Reshaping a helical minibinder against an HRDC domain-containing protein

Let's begin with the surface we are covering. Our target is an HRDC domain-containing protein from Desulfobacteraceae, possibly just one domain of it. The site combines a proline-rich loop, strands bearing aromatic and aliphatic side chains, and the edge of a helix. Across it lie the first two helices of a 65-residue minibinder. Every structure and binding effect I describe comes from prediction, and none has been measured.

Here is the target: MKYKIFTYPVPPPESPEDLNGFLSSTRVVSVQSHFVVKKEIPYLIFIVEYLDSNKAKNQAAPKIDYREKLSEDDFIIFSQLRDLRKSLAEKEGVPVYAIFTNAQLAKIVEKRIENKQGLLSIQGVGESKVKKYGNTFIALCREIFSGLADTHKNETIQ

And here is the starting binder: GPEQLIKNAFAHWLLVHLGGDERAAEQLRQILARMAEAYRRGDLAAMRREARRAERVLQQFLRNQ

Predicted structure:
């Protein structure tokens, strides 16, 4: 049994992605909320009781085999996007799907999305996620997809 | 009590963020700001009015899902 604590002022900042991300990535046993006032500011403190994250990872829902769903080239690109997601998740201390789910990353690759409008077209991707992570993912996508276009179109660079 | 009104509106804010509804999320954040102000001045009637607004925002969000 482990506990993690999240604290928000009232009114909260723009996004609770750390709390909502954590609740969705772990095997949560209970959530308690506490109202406190500090320096005349109201806060909500969430105490989340959960099972160990390595046990939750081992008991995750059946995964889609994206090696079978995606082309070989698309799977390689998908894997690069997963590596970027993992880096960002580690830096921010959030679960990877709080950034983008595997299904959302697969859509980015299948549709060759390289702008914010394309990201917003993906189910479950709203302006909050695009504002926070969009530029980083778009930059990588443009670099990868531009490299593919250069290879095909411009044998090249002469 | 008044603390529960804030907890409820905050839970609505969490839920609409999960659904990716940025407009509903901003409306609830502004409602929470006004509830915090009303809480500081002890204005329970204003807090109840804001709680009713938060409920309407949630219901509209649920209809749009």
């Amino acid at each position: 049994m482990k506990y993690k604590i999240f604290t928000y002022p009232v009114p909260p900042p723009e996004s609770p992605e750390d709390l909502n991300g954590f609740l969705s990535s772990t095997r949560v046993v209970s959530v308690q909320s506490h109202f406190v006032v500090k320096k005349e500011i109201p806060y909500l403190i969430f105490i989340v009781e959960y099972l160990d994250s390595n046990k939750a990872k081992n008991q995750a829902a059946p995964k889609i085999d994206y090696r079978e769903k995606l082309s070989e080239d698309d799977f390689i690109i998908f894997s690069q996007l997963r590596d970027l997601r993992k880096s960002l998740a580690e830096k921010e201390g959030v679960p990877v799907y709080a950034i983008f789910t595997n299904a959302q990353l697969a859509k980015i690759v299948e549709k060759r999305i390289e702008n914010k409008q394309g990201l917003l077209s993906i189910q479950g991707v709203g302006e909050s996620k695009v504002k926070k992570y969009g530029n980083t993912f778009i930059a990588l996508c443009r670099e990868i997809f531009s490299g593919l276009a250069d290879t095909h179109k411009n044998e090249t660079i002469q | 009590g008044p603390e529960q009104l804030i907890k409820n509106a905050f839970a609505h804010w969490l839920l609409v963020h999960l659904g990716g509804d940025e407009r509903a999320a901003e409306q609830l954040r502004q409602i929470l700001a006004r509830m915090a102000e009303a809480y500081r001045r002890g204005d329970l009637a204003a807090m109840r009015r804001e709680a009713r607004r938060a409920e309407r925002v949630l219901q509209q969000f649920l209809r749009n899902q």

Each round alters the current lead, our best design so far, and is compared with it. Substitutions always belong to the binder.

Round 1. We start in helix 1 with p.Glu3Ile and p.Leu15Gln. Glu3 rests against target Phe35, while Leu15 has no lasting contact. The pair is predicted to improve binding greatly and becomes the current lead. The binder repositions, with Ile3 on Phe35 and Gln15 still free. A hydrocarbon side chain plausibly suits that ring better than a carboxylate, though we cannot divide the credit between the substitutions.

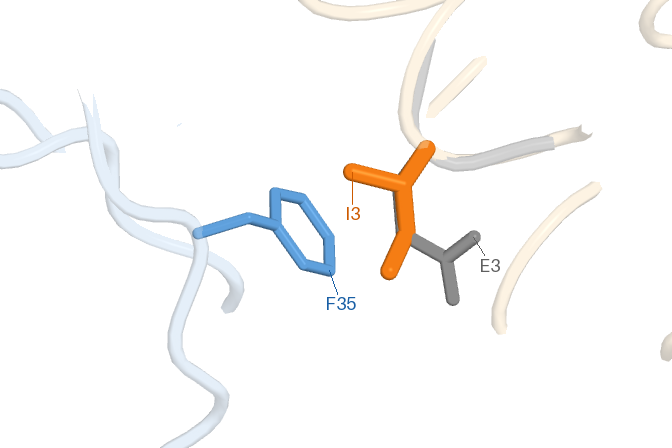
Binder p.Glu3Ile beside target Phe35, with the old side chain gray, the new one orange and the target blue. The close-ups each come from a single predicted structure, whose polar contacts are dashed; the text goes by what most predictions agree on, which may be fewer bonds.

Round 2. Next come p.Leu14Phe and p.Gln15Glu. Leu14 touches target Pro16 and Leu19; Gln15 has no regular partner. The predicted effect is strongly deleterious. In a shifted pose, Phe14 meets target Tyr8, Leu19, Phe46 and Pro95, Glu15 grazes target Val96, and binder Trp13 loses target Glu14. The larger ring may displace the helix, but the new charge could also be responsible.

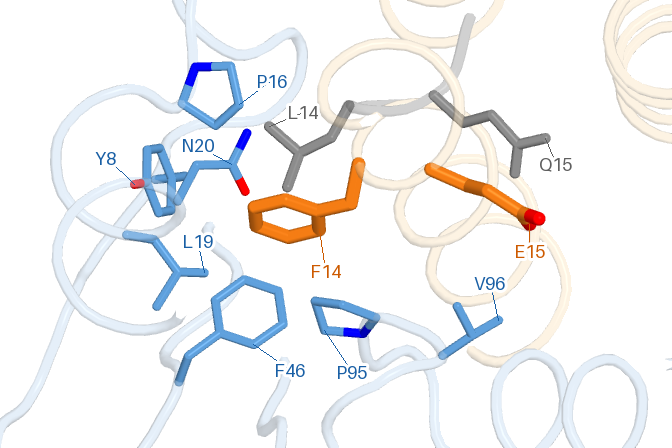
Binder p.Leu14Phe and p.Gln15Glu with target Tyr8, Pro16, Leu19, Asn20, Phe46, Pro95 and Val96.

Round 3. Now take p.Leu32Phe and p.Leu62Ile. Leu32, in helix 2, lies against target Val10, Pro11 and Pro12, whereas Leu62, in helix 3, makes no persistent contact. Together they are predicted to impair binding severely. No reliable bound arrangement emerges. Phenylalanine may be too bulky against the loop, although an effect of Ile62 on the fold remains possible.

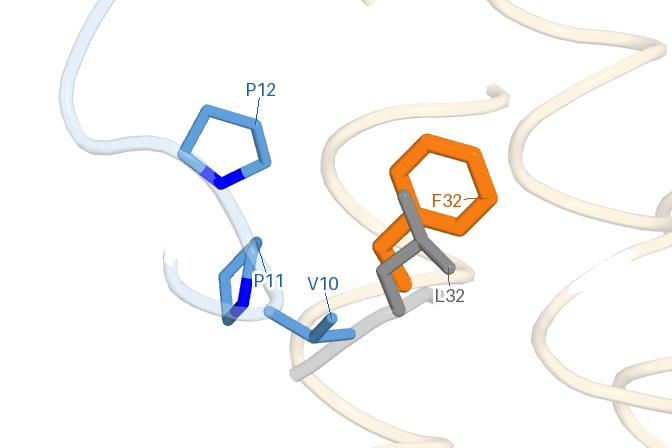
Binder p.Leu32Phe with target Val10, Pro11 and Pro12.

Round 4. With p.Tyr39Trp, we enlarge a helix 2 ring that leans on target Phe35. This is predicted to be highly deleterious. The model cannot place the binder with confidence, so I can only suggest that the indole fits poorly where tyrosine sits.

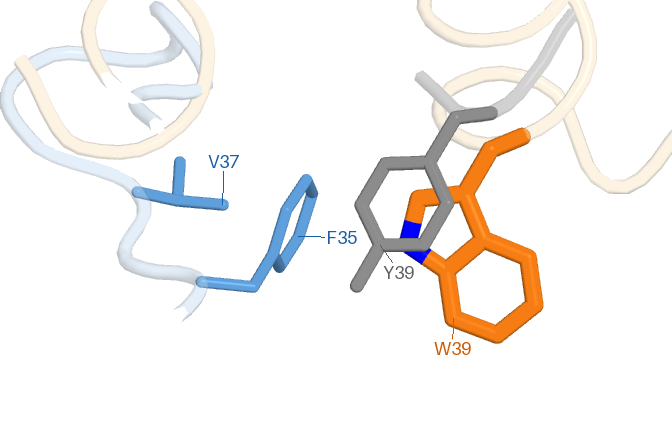
Binder p.Tyr39Trp, overlaid on the earlier pose, with target Phe35 and Val37.

Round 5. Consider p.Leu18Pro, at a helix 1 residue that contacts target Asn20. The prediction is a large impairment of binding. Pro18 holds no contact, and the binder moves: its Trp13 leaves target Glu14 and Ser15, and its Leu14 leaves target Pro16. Proline lacks a backbone amide hydrogen and may distort this end of the helix.

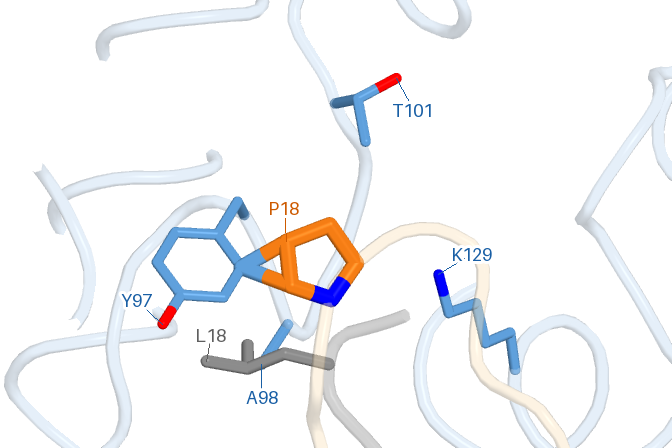
Binder p.Leu18Pro with target Tyr97, Ala98, Thr101 and Lys129.

Round 6. Here we combine p.Arg40His and p.Leu58Lys. Binder Arg40, in helix 2, only brushes target Glu40 and Pro42; Leu58, in helix 3, has no stable partner on the target. The combination is predicted to be deleterious. The pose changes, with His40 against target Glu40 and Lys58 unengaged. Losing a positive charge near that glutamate may matter, as may putting a charge at position 58.

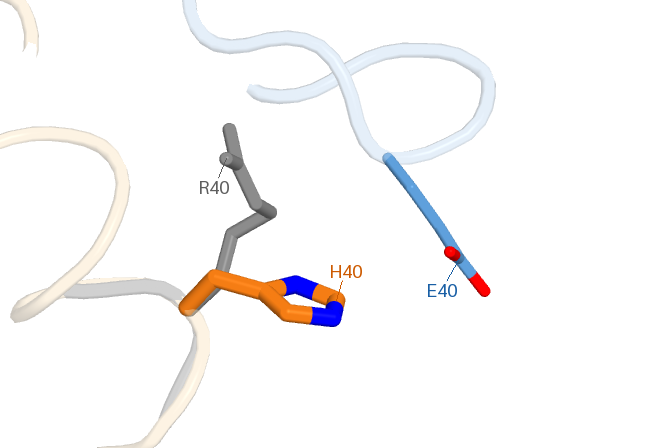
Binder p.Arg40His beside target Glu40.

Round 7. We return to that arginine, at the fringe of target Glu40 and Pro42, with p.Arg40Val, and add p.Glu55Val at a helix 3 position without steady target contact. These are predicted to impair binding sharply. The binder shifts, Val40 scarcely reaches target Glu40, and Val55 stays unengaged. The positive charge is again gone, and valine is a poor helix former, but neither substitution is tested alone.

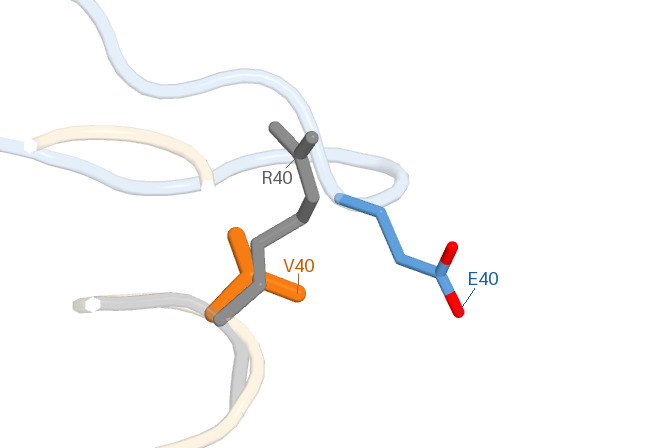
Binder p.Arg40Val beside target Glu40.

Round 8. What about p.Ile6Tyr? Ile6, in helix 1, nestles against target Val10 and Phe35. The substitution is predicted to be very deleterious, and no dependable pose is found. A long, hydroxyl-tipped ring probably cannot use the space that a compact aliphatic side chain fills.

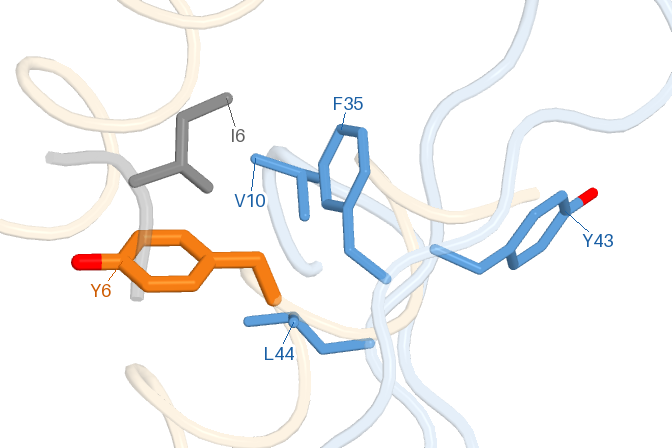
Binder p.Ile6Tyr, overlaid on the earlier pose, with target Val10, Phe35, Tyr43 and Leu44.

Round 9. Now we have p.Arg29Glu and p.Leu58Val. Arg29, in helix 2, lies along target Pro12, while Leu58 has no regular contact. Binding is predicted to be impaired. Glu29 just skims target Pro11, and Val58 remains unengaged. Binder His12 gains target Glu90, but binder Glu55 also approaches that like charge. Lost packing and repulsion could both contribute.

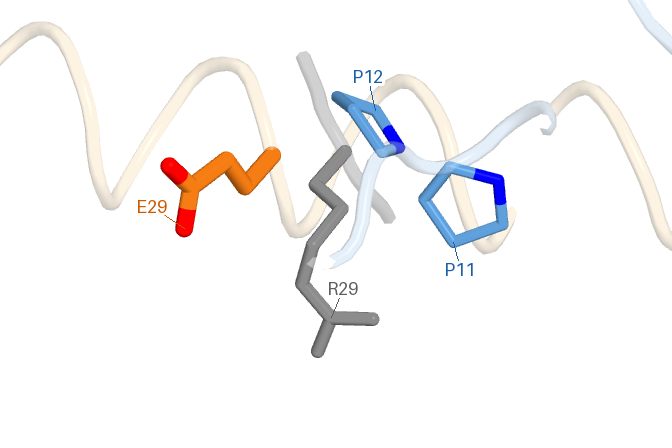
Binder p.Arg29Glu with target Pro11 and Pro12.

Round 10. The substitution p.Ile3Val removes one methylene from a side chain touching target Phe35. Its predicted effect is strongly deleterious. Val3 still reaches the ring, but the pose shifts. Isoleucine's extra reach may help seat the helix, though the contacts alone do not explain so large a difference.

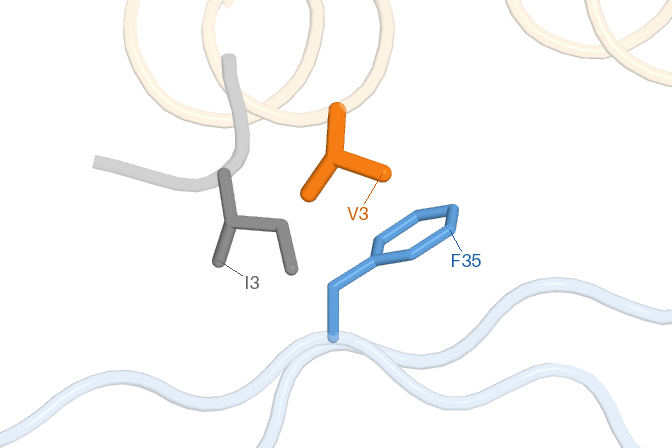
Binder p.Ile3Val beside target Phe35.

Round 11. Further along helix 1 is p.His17Ser, where histidine covers target Ser15 and Pro16. This is predicted to be beneficial, and we carry it forward in the current lead. Ser17 keeps only Pro16. Elsewhere, binder Gln4 and Arg29 gain hydrogen bonds to the backbones of target Glu90 and Pro12, respectively, and binder Asn8 meets Glu90. Perhaps the smaller residue lets the whole binder settle more comfortably.

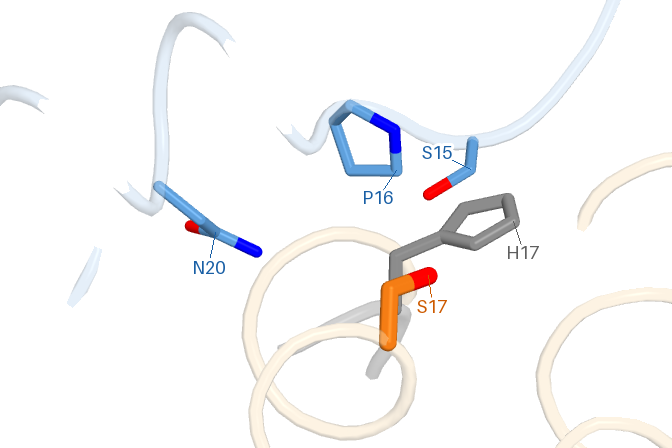
Binder p.His17Ser with target Ser15, Pro16 and Asn20.

Round 12. We turn to p.Leu14Ala. In the current lead, Leu14 touches target Pro16, Leu19, Phe46 and Pro95, and makes a backbone hydrogen bond with target Asn20. The substitution is predicted to impair binding substantially. Ala14 retains only the hydrogen bond, and binder Phe10 loses target Val10. With its neighbors unchanged, alanine presumably leaves a hydrophobic space unfilled.

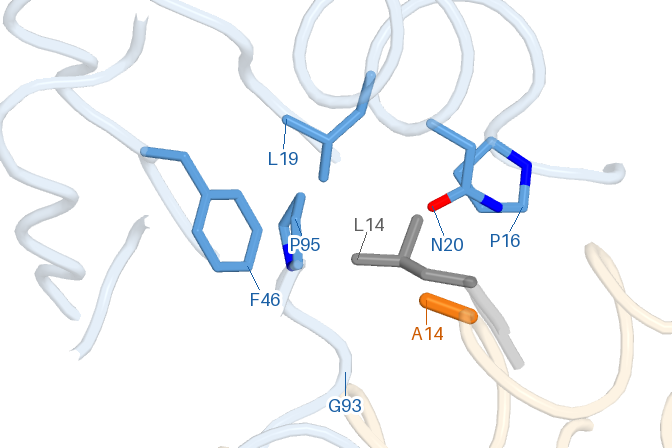
Binder p.Leu14Ala with target Pro16, Leu19, Asn20, Phe46, Gly93 and Pro95.

Round 13. Two alanines grow in p.Ala11Tyr and p.Ala36Trp. Ala11, in helix 1, touches target Val94, and Ala36, in helix 2, touches target Val10. The pair is predicted to be severely deleterious. Tyr11 hydrogen-bonds to target Ser33 and meets Phe46 and Pro95; Trp36 reaches target Phe35, Val37 and Pro42. But the binder moves, its Ile6 losing target Val10 and its Gln4 and Asn8 losing target Glu90. Either ring may wedge the surfaces out of register.

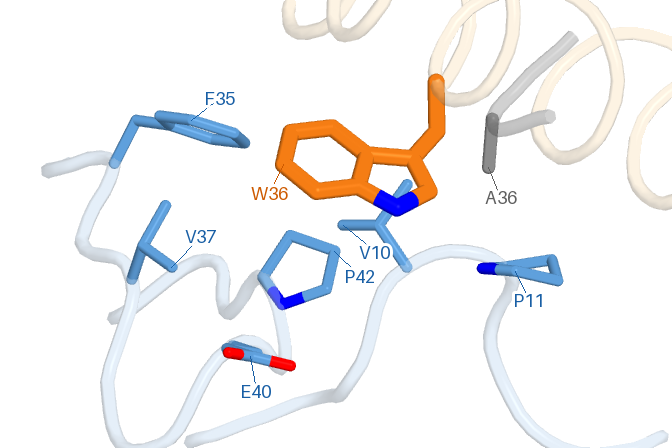
Binder p.Ala36Trp with target Val10, Pro11, Phe35, Val37, Glu40 and Pro42.

Round 14. Now p.Trp13Phe accompanies p.Leu14Ala. Trp13 spans target Pro12, Glu14, Ser15 and Pro16, and Leu14 has the hydrophobic partners and hydrogen bond we saw in round 12. This pairing is predicted to improve binding and becomes the current lead. Phe13 keeps tryptophan's partners, while Ala14 keeps only its bond to target Asn20. Binder Phe10 trades target Val10 for Pro16, and binder Ser17 leaves Pro16 to hydrogen-bond with target Ser15. Since Ala14 alone is predicted to be deleterious, Phe13 makes the difference here, perhaps by letting the helix repack around the space leucine leaves. Phe13 with Leu14 remains untested.

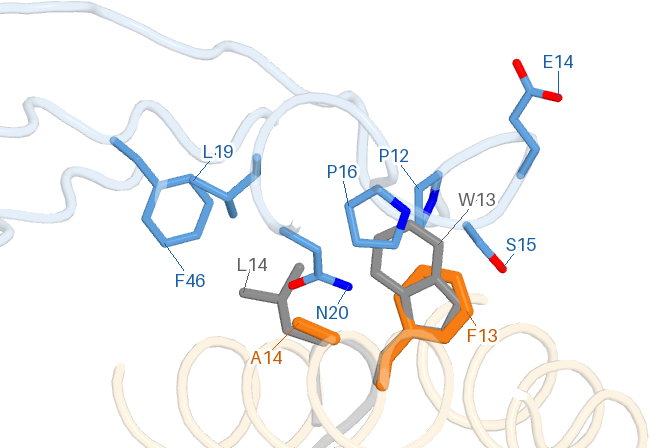
Binder p.Trp13Phe and p.Leu14Ala with target Pro12, Glu14, Ser15, Pro16, Leu19, Asn20 and Phe46.

Round 15. Take p.Phe10Glu together with p.Leu32Phe. Binder Phe10 sits among target Tyr8, Pro12, Pro16, Leu44 and Phe46, and Leu32 rests on target Val10, Pro11 and Pro12. The predicted impairment is large, with no trustworthy pose. Burying a carboxylate in that nonpolar patch is probably costly, but Phe32, also present in round 3, may share the blame.

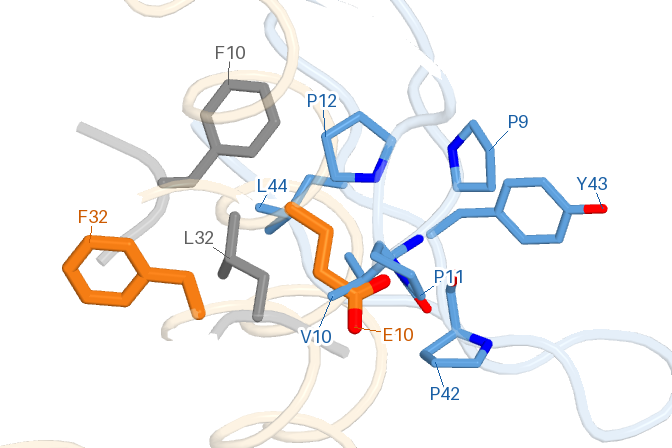
Binder p.Phe10Glu and p.Leu32Phe, overlaid on the earlier pose, with target Pro9, Val10, Pro11, Pro12, Pro42, Tyr43 and Leu44.

Round 16. With p.Phe10Met, we change only the ring lying among target Tyr8, Pro12, Pro16, Leu44 and Phe46. This is predicted to be strongly deleterious, and the binder's placement becomes uncertain. Methionine is nonpolar too, so I infer that the patch calls for a flat, rigid aromatic shape.

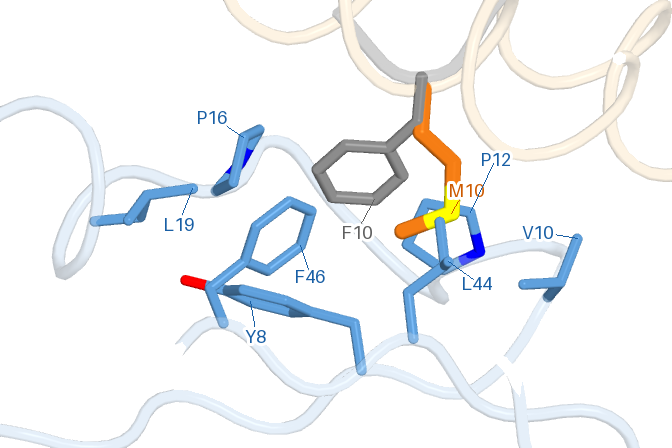
Binder p.Phe10Met, overlaid on the earlier pose, with target Tyr8, Val10, Pro12, Pro16, Leu19, Leu44 and Phe46.

Our best design is therefore the one from round 14, carrying p.Glu3Ile, p.Trp13Phe, p.Leu14Ala, p.Leu15Gln and p.His17Ser. Its interface is confidently modelled, and it is predicted to bind far better than the start.

Its sequence is: GPIQLIKNAFAHFAQVSLGGDERAAEQLRQILARMAEAYRRGDLAAMRREARRAERVLQQFLRNQ

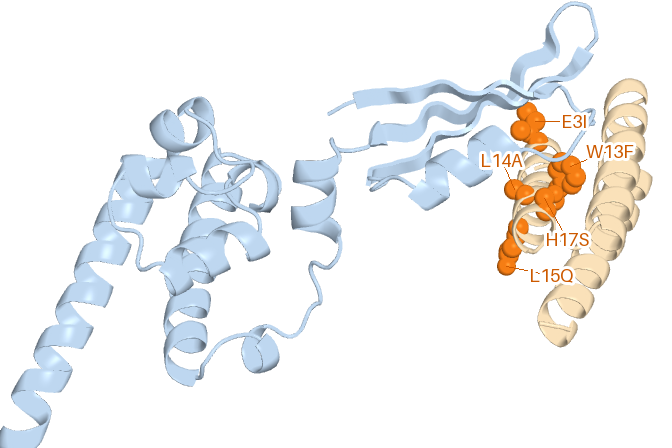
The whole final complex, with the target pale blue, the binder pale orange and the side chains that differ from the start as orange spheres.

So what does this target want? The predictions favor closely fitted nonpolar packing, centered on binder Phe10 in the aromatic and proline-lined patch. Around target Phe35, they favor the binder's Ile3, Ile6 and Tyr39. Along the target's proline-rich loop, they favor binder Phe13 paired with Ala14, and a small, polar Ser17. Binder Arg29, Leu32, Ala33 and Ala36 also line that loop, Lys7 bonds to the backbone of target Ser33, and Leu18 meets target Asn20, although of these only Leu18 is varied alone.

The predictions argue against larger rings at binder positions 6 and 39, valine at 3, proline at 18, replacing Phe10, and shrinking Leu14 while Trp13 remains. More tentatively, since the evidence comes from paired substitutions, they discourage bulk at 11, 14, 32 and 36 and removing the arginines at 29 and 40. Throughout, new contacts count for less in the predictions than how the whole binder sits.